A binder that docks along an exposed β-strand faces a chemical problem: the strand's backbone groups already form hydrogen bonds with water, so the binder must replace those bonds and also fit the side chains around them. Here the target is a KANL3/Tex30 alpha/beta hydrolase-like domain-containing protein from an unclassified Chloroflexota bacterium, and the binder is an 86-residue miniprotein. All structures and binding effects come from computation, and none has been checked by experiment.

Target sequence: MYQITTLSQSDFSHTVPNTFLRQDADTDHLVLVLPGLNYTCDMPMLYYATQIMLEVGADVVQVKYDYIQARSGGSASTLNERFGDLQTDVTQIARLALMQRDYKRLTVIGKSLGTLAIPHLLQADLPLRPKICIYLTPILNELVPIRDLIQTCPSNLFVIGTNDRYFDQKLINQLITLNADNFMIIDGVNHSLEFPGDTSNSLEVLDKVIRRIQNFLTE

Starting binder: KKKFLVMTTVKDDVTLEEAADAESILLKVVKVVLEVLANNDDDDDVIELVFTFGDDIEVEAELDIDGTAEFEIDGIEIEIEVEELD

Modelled complex:
């Protein structure tokens, strides 16, 4: 059983919507869930990723930033440059969540845009560094250039479909050399990790991804 | 300038599915608390909170700084905690 809290601090320049799911029982494990631009925490992969983290007894914070207007940035050359608030917003909420208990383990789950937030957390001066980083539909062209930073996290899982617009086998090969067997490549699924128009097979993909995340926590 | 950690909690246990309805209430509560704290230019030890829901529903609460307050709205029990930071 868990309670729902919203975290904020009076000197932040703006309020970052967030849902902190606090277990009634004590725990030393915190999970951060970082959504995409249009792929929210209520959508299947993040909803069930949150659910399994709660079932294993972790506290979970969903960082619910919304940058719809910012995605149309004109002259920026990278998504990180176009979403300048991402670093500050995620770091601020992560720091507040880490203050809620004496945590010993930090897991970070990012989806699409949220995968660009993970490096910010790895660079941030946090009281606890991420030990497990899960990249759902990673923005590979932005992440591969900073693979040395990504490698500072000891355990990384990447999940991507071959019909995802960010899928690029050459970029994947550059990341694989850092952590063998940490890529789950799913033939035919798109950027939502779905087969368009095929709900039954898409539910099988969801089950496989969620089970992979569960198994990765214990590896 | 004084800095405050603000935490607003649904006191009742909820499922993840029920969380979406609770989140909108908590966010409204957080925004009111932050606005009152920003306007506390005399550093009063007790702040007054007024929440407006719908057309005519108004809920009042008082909160000690570095303390908690509890109230109920729409059958949901809410706790506010404010902690002064160094």
């Amino acid at each position: 059983m868990y309670q729902i809290t919203t975290l904020s601090q009076s000197d932040f320049s703006h309020t970052v919507p967030n849902t902190f799911l606090r277990q009634d029982a004590d725990t030393d494990h915190l999970v951060l869930v970082l959504p995409g631009l249009n792929y929210t925490c209520d959508m299947p992969m993040l909803y069930y990723a949150t659910q399994i983290m709660l079932e294993v007894g972790a506290d979970v914070v969903q960082v619910k930033y919304d940058y719809i207007q910012a995605r149309s940035g004109g002259s920026a050359s990278t998504l990180n440059e176009r979403f300048g608030d991402l670093q500050t917003d995620v770091t601020q909420i992560a720091r507040l969540a880490l203050m809620q208990r004496d945590y010993k383990r930090l897991t970070v789950i990012g989806k699409s845009l949220g995968t660009l937030a993970i490096p910010h957390l790895l660079q941030a001066d946090l009281p606890l560094r991420p030990k497990i980083c899960i990249y759902l539909t990673p923005i590979l062209n932005e992440l591969v250039p900073i693979r040395d930073l990504i490698q500072t996290c000891p355990s990384n899982l990447f999940v991507i479909g071959t019909n995802d617009r960010y899928f690029d086998q050459k970029l994947i090969n550059q990341l694989i050399t850092l952590n063998a067997d940490n890529f789950m490549i799913i033939d035919g699924v798109n950027h939502s990790l779905e087969f368009p128009g095929d709900t039954s097979n898409s539910l099988e993909v969801l089950d496989k991804v969620i089970r992979r995340i569960q198994n990765f926590l214990t590896e | 300038k004084k800095k405050f950690l603000v935490m607003t909690t649904v006191k009742d246990d909820v499922t993840l599915e029920e969380a979406a309805d609770a989140e909108s209430i908590l966010l409204k509560v957080v925004k009111v608390v932050l606005e009152v704290l920003a306007n506390n230019d005399d550093d009063d030890d007790v702040i007054e909170l007024v929440f407006t829901f719908g057309d005519d529903i108004e809920v009042e609460a008082e909160l000690d700084i570095d303390g908690t307050a509890e109230f109920e709205i729409d059958g949901i029990e809410i706790e506010i905690e404010v902690e002064e930071l160094d």

The binder's first strand pairs with the target's stretch from I4 to S10, and its first helix lies alongside. Each mutant is built on the best design so far and compared with it. Residues below belong to the binder unless identified as the target's.

Which direction does predicted binding move with T15P and L27S? Loop residue T15 grazes target Y2, and helix residue L27 rests against target P17.

Result: Upward, and both mutations are kept. P15 still only grazes Y2, while S27 has no lasting contact. L16 reaches target L54, although A19 leaves target I4 and E23 loses its salt bridge to target K64. Proline may stiffen the turn into the helix, but the two effects cannot be separated.

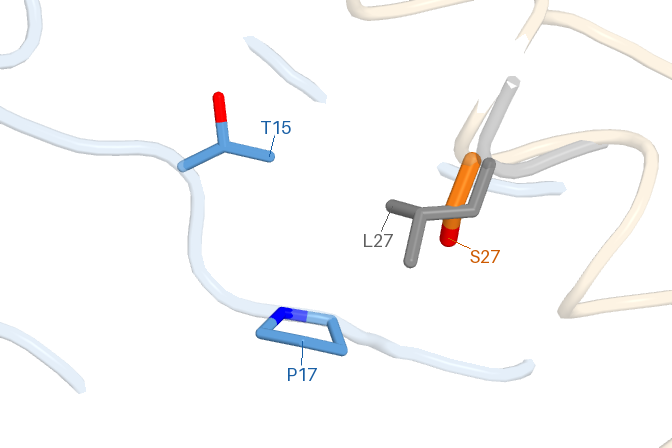
L27S near target T15 and P17, with the old side chain gray, the new one orange and target residues blue. Only one of the repeated predictions is pictured each time, with dashes for its possible hydrogen bonds; the text goes by what most predictions agree on, which may be fewer bonds.

If the binder carried L5M and V6P, would its modeled binding get stronger? In the strand, L5 touches target L96, and V6 pairs its backbone with target S8.

Result: No, it would weaken sharply, with no reliable placement on the target. Proline lacks the amide hydrogen that strand pairing uses, making V6P the likelier cause.

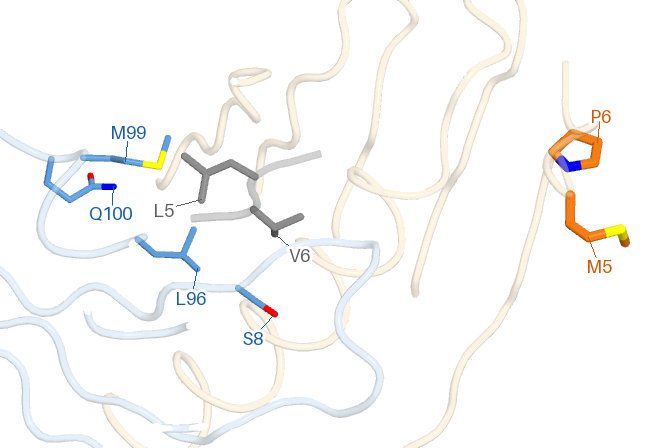
V6P and L5M, laid onto the earlier pose, with target S8, L96, M99 and Q100.

Does the model find this binder improved by A20G and L34F? Both sit in the helix, where A20 brushes target D42 and K64, and L34 meets target S10.

Result: It appears not; predicted binding worsens. F34 spreads across target S8, Q9 and S10, but G20 touches nothing steadily, L16 loses target L54 and V30 loses target T6. Glycine may loosen the helix, or the ring may displace it.

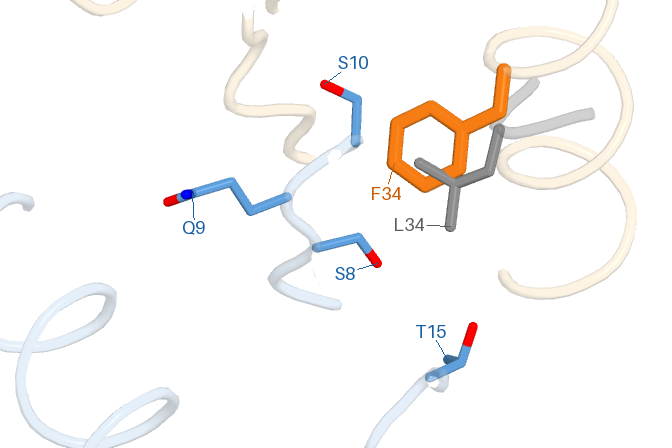
L34F beside target S8, Q9, S10 and T15.

Suppose K3I and L34R were introduced. What would happen to predicted binding? K3, just before the strand, forms a salt bridge with target D11, and L34 lies against target S10.

Result: It would probably weaken greatly, as no dependable complex emerges. Isoleucine cannot keep the salt bridge, and arginine puts charge where a nonpolar group sat. Either could be responsible.

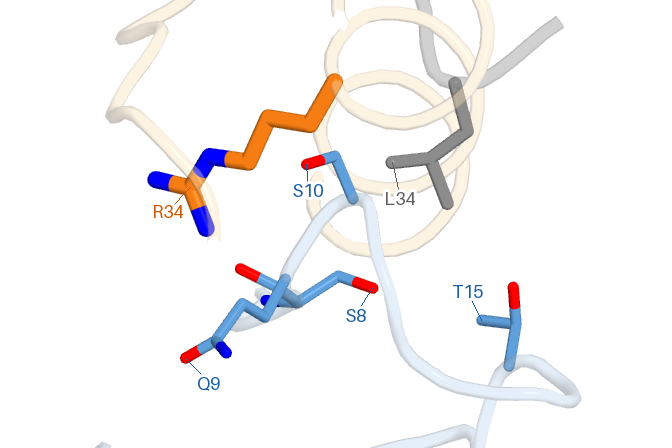
L34R, laid onto the earlier pose, with target S8, Q9, S10 and T15.

Do L5R and V14Q reduce the binder's predicted affinity? L5 contacts target L96, and V14, in the loop, contacts target I4.

Result: Yes, it seems to fall steeply, and the binder's position becomes uncertain. Both mutations set polar groups against hydrocarbon, which probably sheds water without compensating bonds.

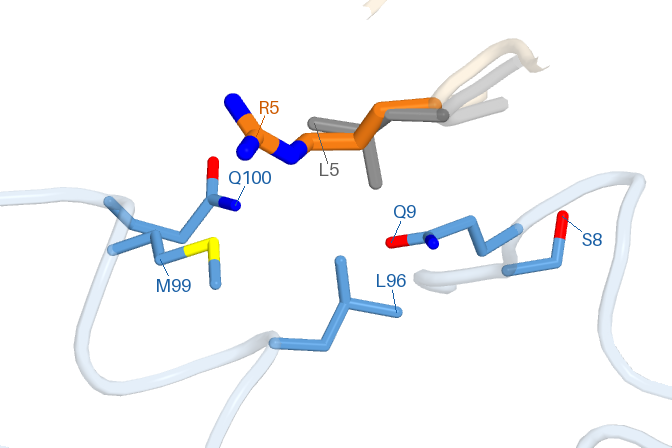
L5R near target S8, Q9, L96, M99 and Q100.

Are M7K and L16I a predicted upgrade over the best design so far? Strand residue M7 touches target L7. At the start of the helix, L16 nestles among target L21, Y47, T50, Q51 and L54, and its backbone bonds to target Y2.

Result: No, they are a downgrade. K7 keeps L7 and hydrogen-bonds to target Q100, but approaches the like charge of target R22. I16 retains the backbone bond yet packs against only Y47 and Q51. Repulsion and a less well filled pocket are both plausible costs.

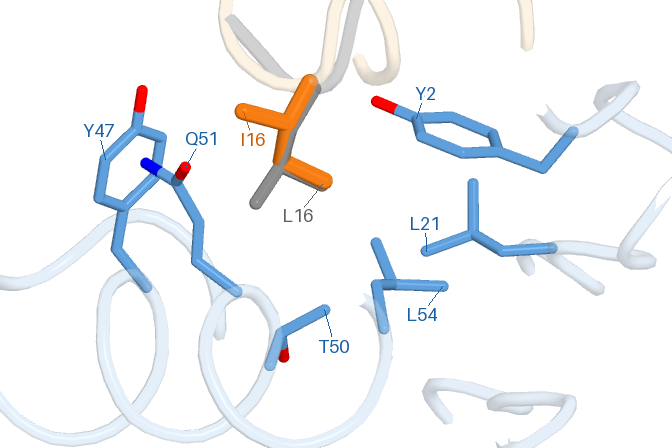
L16I among target Y2, L21, Y47, T50, Q51 and L54.

Which way does computed binding move with T8V and D21E? T8 pairs its backbone with target T6, while helix residue D21 makes no lasting target contact.

Result: Upward, so both are carried forward. V8 keeps the pairing, E21 stays clear of the target, and L16 loses target L21. The contacts do not explain the gain. Valine suits strands and glutamate suits helices better than aspartate does, so the binder's own fold may benefit.

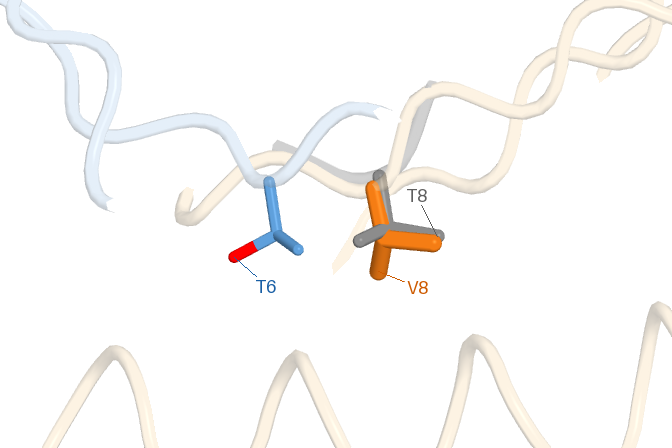
T8V beside target T6.

With E23A and L26M, would the binder be expected to hold more tightly? On the helix, E23 touches target T19, and L26 covers target I4, T5 and T6.

Result: No, its hold would weaken instead. A23 only skims target T19 and K64, and K11 loses a backbone hydrogen bond to target Q3. M26 keeps leucine's partners, though its greater flexibility may make it costlier to fix in place.

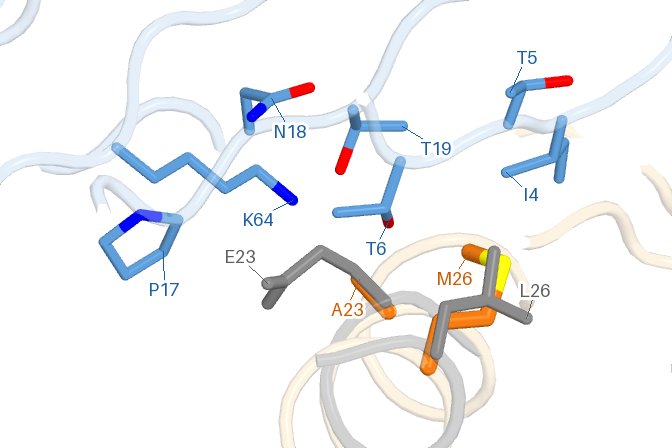
L26M and E23A with target I4, T5, T6, P17, N18, T19 and K64.

Is modeled binding improved by F4P and L16F? F4 lies against target S10 and pairs with its backbone. L16 bonds to target Y2 and contacts target Y47, T50 and Q51.

Result: It appears not; binding worsens drastically, leaving no trustworthy pose. Proline probably breaks the pairing at this end of the strand, which obscures any effect of the ring at position 16.

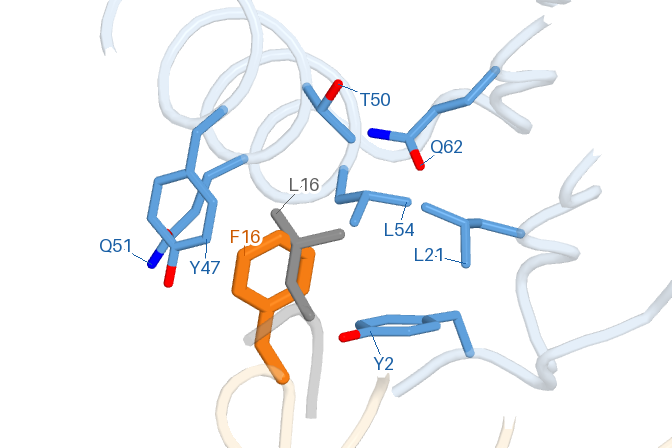
L16F among target Y2, L21, Y47, T50, Q51, L54 and Q62.

Suppose the binder took on V6K and V14Y. What would the model predict? V6 is paired with target S8, and V14 leans on target I4.

Result: Binding would probably be much weaker, with no settled docking position. Lysine can still make backbone bonds but favors strands less than valine does, and tyrosine may crowd the loop.

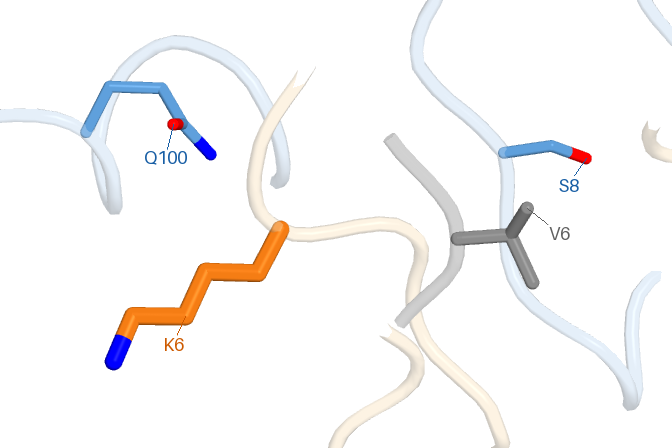
V6K, laid onto the earlier pose, with target S8 and Q100.

Do V6G and A20E lower the computed affinity? V6 shares backbone hydrogen bonds with target S8, and A20 lightly touches target D42 and K64.

Result: Yes, it seems to drop heavily, and the model cannot place the binder securely. Glycine may slacken the strand, while glutamate could repel D42. Every replacement of V6 has fared badly, though always alongside another mutation.

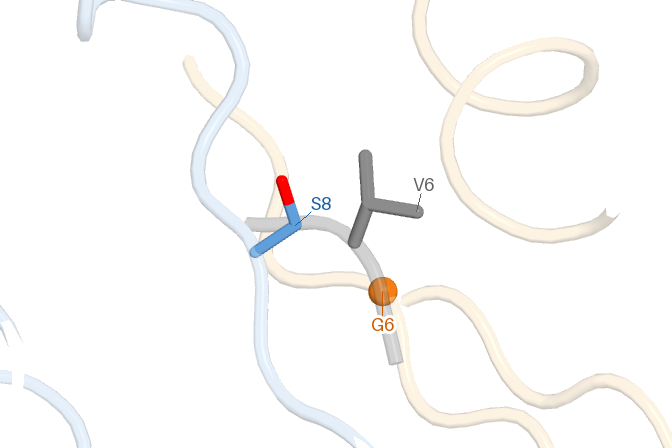
V6G beside target S8.

Are L16W and E23I an upgrade for predicted binding? L16 bonds to target Y2 and sits against target Y47, T50 and Q51, while E23 meets target T19.

Result: No, they are a sideways move and are not kept. W16 retains the Y2 bond, contacts target Y2, L21, Y47, T50 and Q62, and hydrogen-bonds to target Q51, as does E17. I23 and V10 reach target I4, but V14 leaves it, and K11 loses its bond to target Q3. The pocket evidently accepts a large ring, with gains and losses perhaps cancelling.

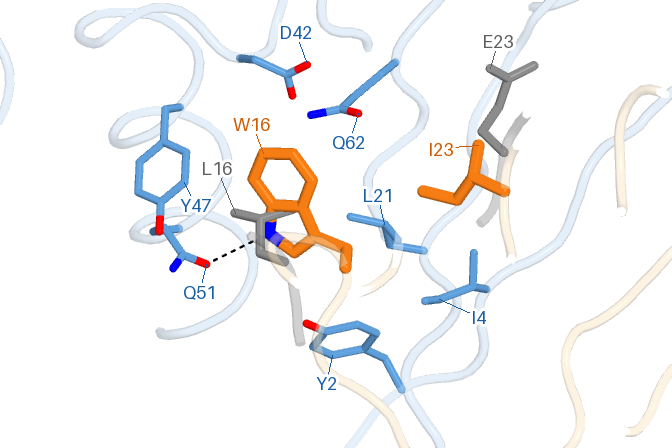
L16W and E23I with target Y2, I4, L21, D42, Y47, Q51 and Q62.

In which direction do V10N and E17T shift modeled binding? V10 pairs its backbone with target I4, and helix residue E17 touches and hydrogen-bonds to target Y47.

Result: Far downward, with no convincing bound arrangement. Asparagine is a poor strand former, and threonine may be too short to reach Y47.

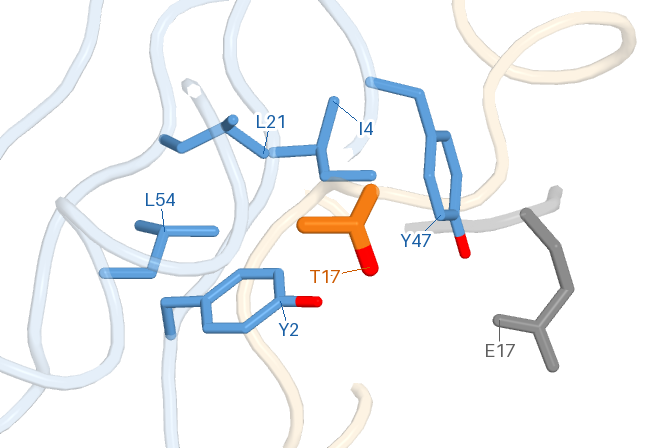
E17T, laid onto the earlier pose, with target Y2, I4, L21, Y47 and L54.

If the binder carried F4Y and D13P, would predicted binding strengthen? F4 pairs with and rests on target S10. Loop residue D13 touches target M1 and lies near the like charge of target D24.

Result: Yes, it would get stronger, and both mutations stay. Y4 preserves the S10 contacts, and P13 meets target M1 and Y2. V14 now pairs its backbone with Y2, P15 touches M1, and L16 regains target L21, while the backbone bonds from K11 to target Q3 and L16 to Y2 disappear. Proline plausibly removes repulsion and shapes the loop, though Y4 may contribute too.

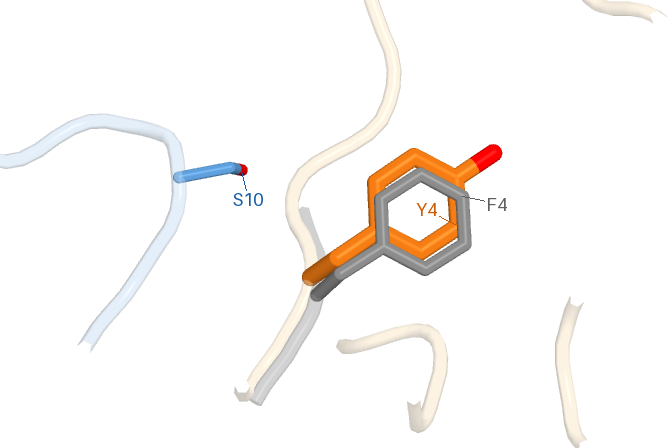
F4Y beside target S10.

Is the binder improved, in the model, by V10A and K31V? V10 is paired with target I4, and helix residue K31 just brushes target T15.

Result: It appears not; predicted binding worsens severely, and no pose is credible. The modest contact of K31 offers little explanation. Alanine may weaken the strand, or valine the helix.

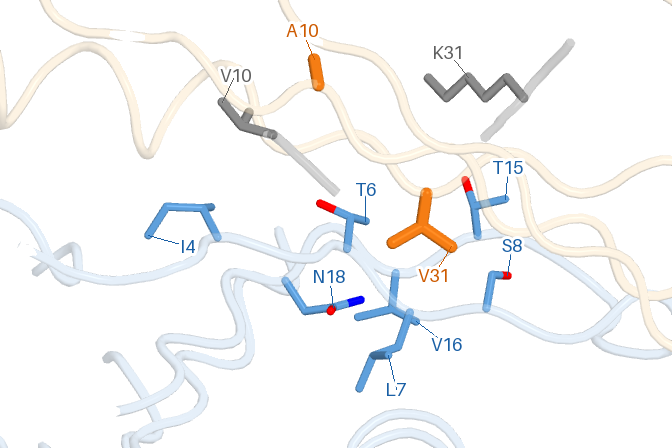
K31V and V10A, laid onto the earlier pose, with target I4, T6, L7, S8, T15, V16 and N18.

Suppose V10A came with E23A instead. What would happen to computed binding? V10 pairs with target I4, while E23 now touches target N18 and T19 and forms a salt bridge with target K64.

Result: Probably little change at all, and neither is kept. A10 maintains the pairing, A23 retains only T19, and K11 regains its bond to target Q3. The salt bridge thus looks dispensable. Tolerance of these alanines also casts suspicion on their earlier partners, K31V and L26M, although L26M was tried in a different background.

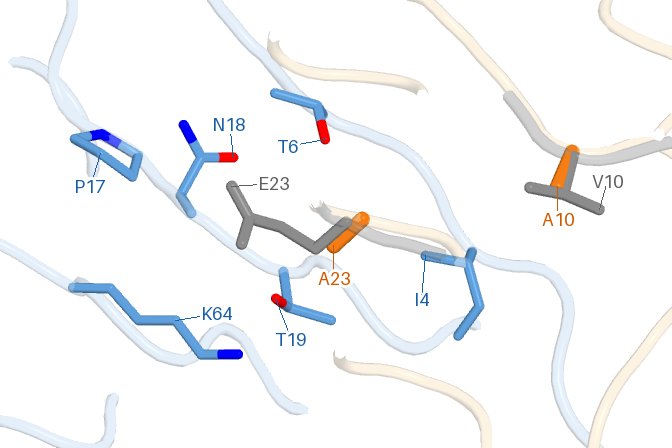
E23A and V10A with target I4, T6, P17, N18, T19 and K64.

Do A22L and V30T reduce the expected affinity? Along the helix, A22 grazes target I4, and V30 presses against target T6.

Result: No, it seems steady, and the best design so far stands. L22 and V10 settle against I4, M7 reaches target T5, and K11 bonds to target Q3. However, T30 only skims target T6 and S8, and E23 loses target N18, T19 and K64. These changes may offset one another.

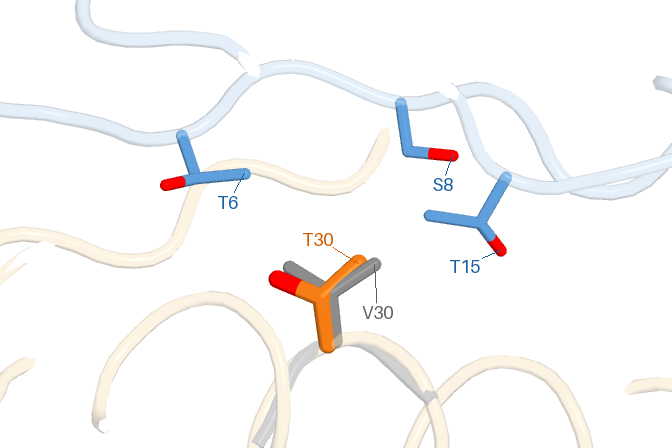
V30T near target T6, S8 and T15.

Are E17Y and L26F a predicted upgrade? E17 now makes only glancing contact with target Y47, and L26 spans target I4, T5 and T6.

Result: No, they are a downgrade. Y17 rests on Y47, F26 keeps leucine's partners, V8 touches target T6, and L16 regains its bond to target Y2. Yet L5 leaves target L96, P13 leaves Y2, and V14 loses its pairing with Y2. The added bulk may shift the binder out of its seat.

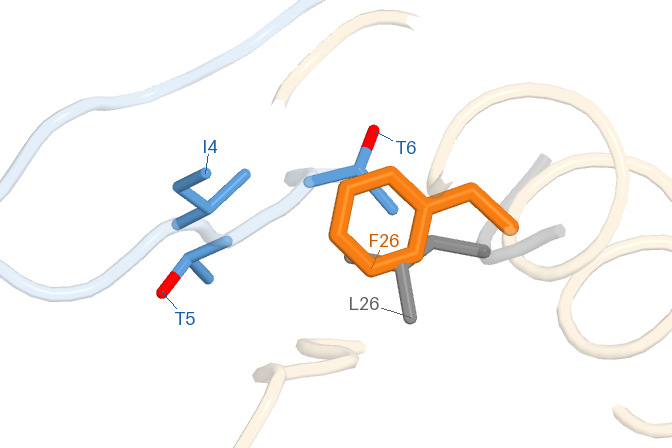
L26F against target I4, T5 and T6.

The best design overall carries F4Y, T8V, D13P, T15P, D21E and L27S. It is predicted to bind far better than the starting binder, with a confidently modeled interface.

Final binder: KKKYLVMVTVKDPVPLEEAAEAESILSKVVKVVLEVLANNDDDDDVIELVFTFGDDIEVEAELDIDGTAEFEIDGIEIEIEVEELD

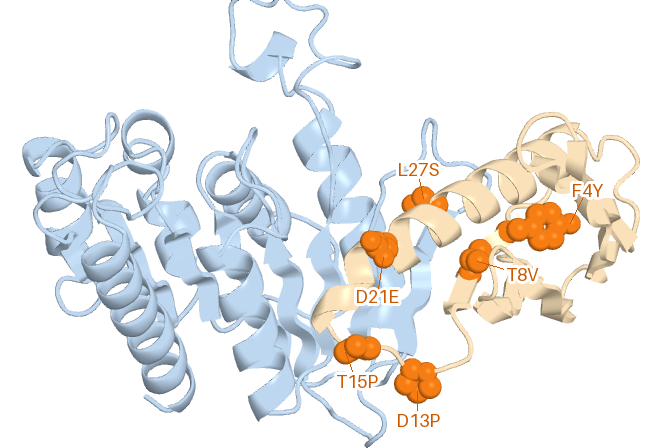
The final complex, with the target pale blue, the binder pale orange and side chains that differ from the start as orange spheres.

The predictions favor a continuous edge of backbone pairing, with binder positions 4, 6, 8 and 10 facing target S10, S8, T6 and I4, and V14 extending it to target Y2. An aromatic residue at 4 and valines at 6 and 8 suit that edge, and alanine can be tolerated at 10. The favored loop has prolines at 13 and 15, beside target M1, and no acid at 13 near target D24.

Around this edge, the models favor nonpolar side chains: L5 against target L96, V14 against target I4, L26 over target I4 to T6, L34 at target S10, and leucine or tryptophan at 16 in the pocket around target Y47. K3 supplies a complementary charge for target D11, whereas the E23 salt bridge seems optional. The predictions argue against proline or glycine within the pairing strand, charged or polar replacements at 5 and 14, and bulkier or more flexible residues at 26. Because the mutations come in pairs, each of these single-position preferences remains an inference.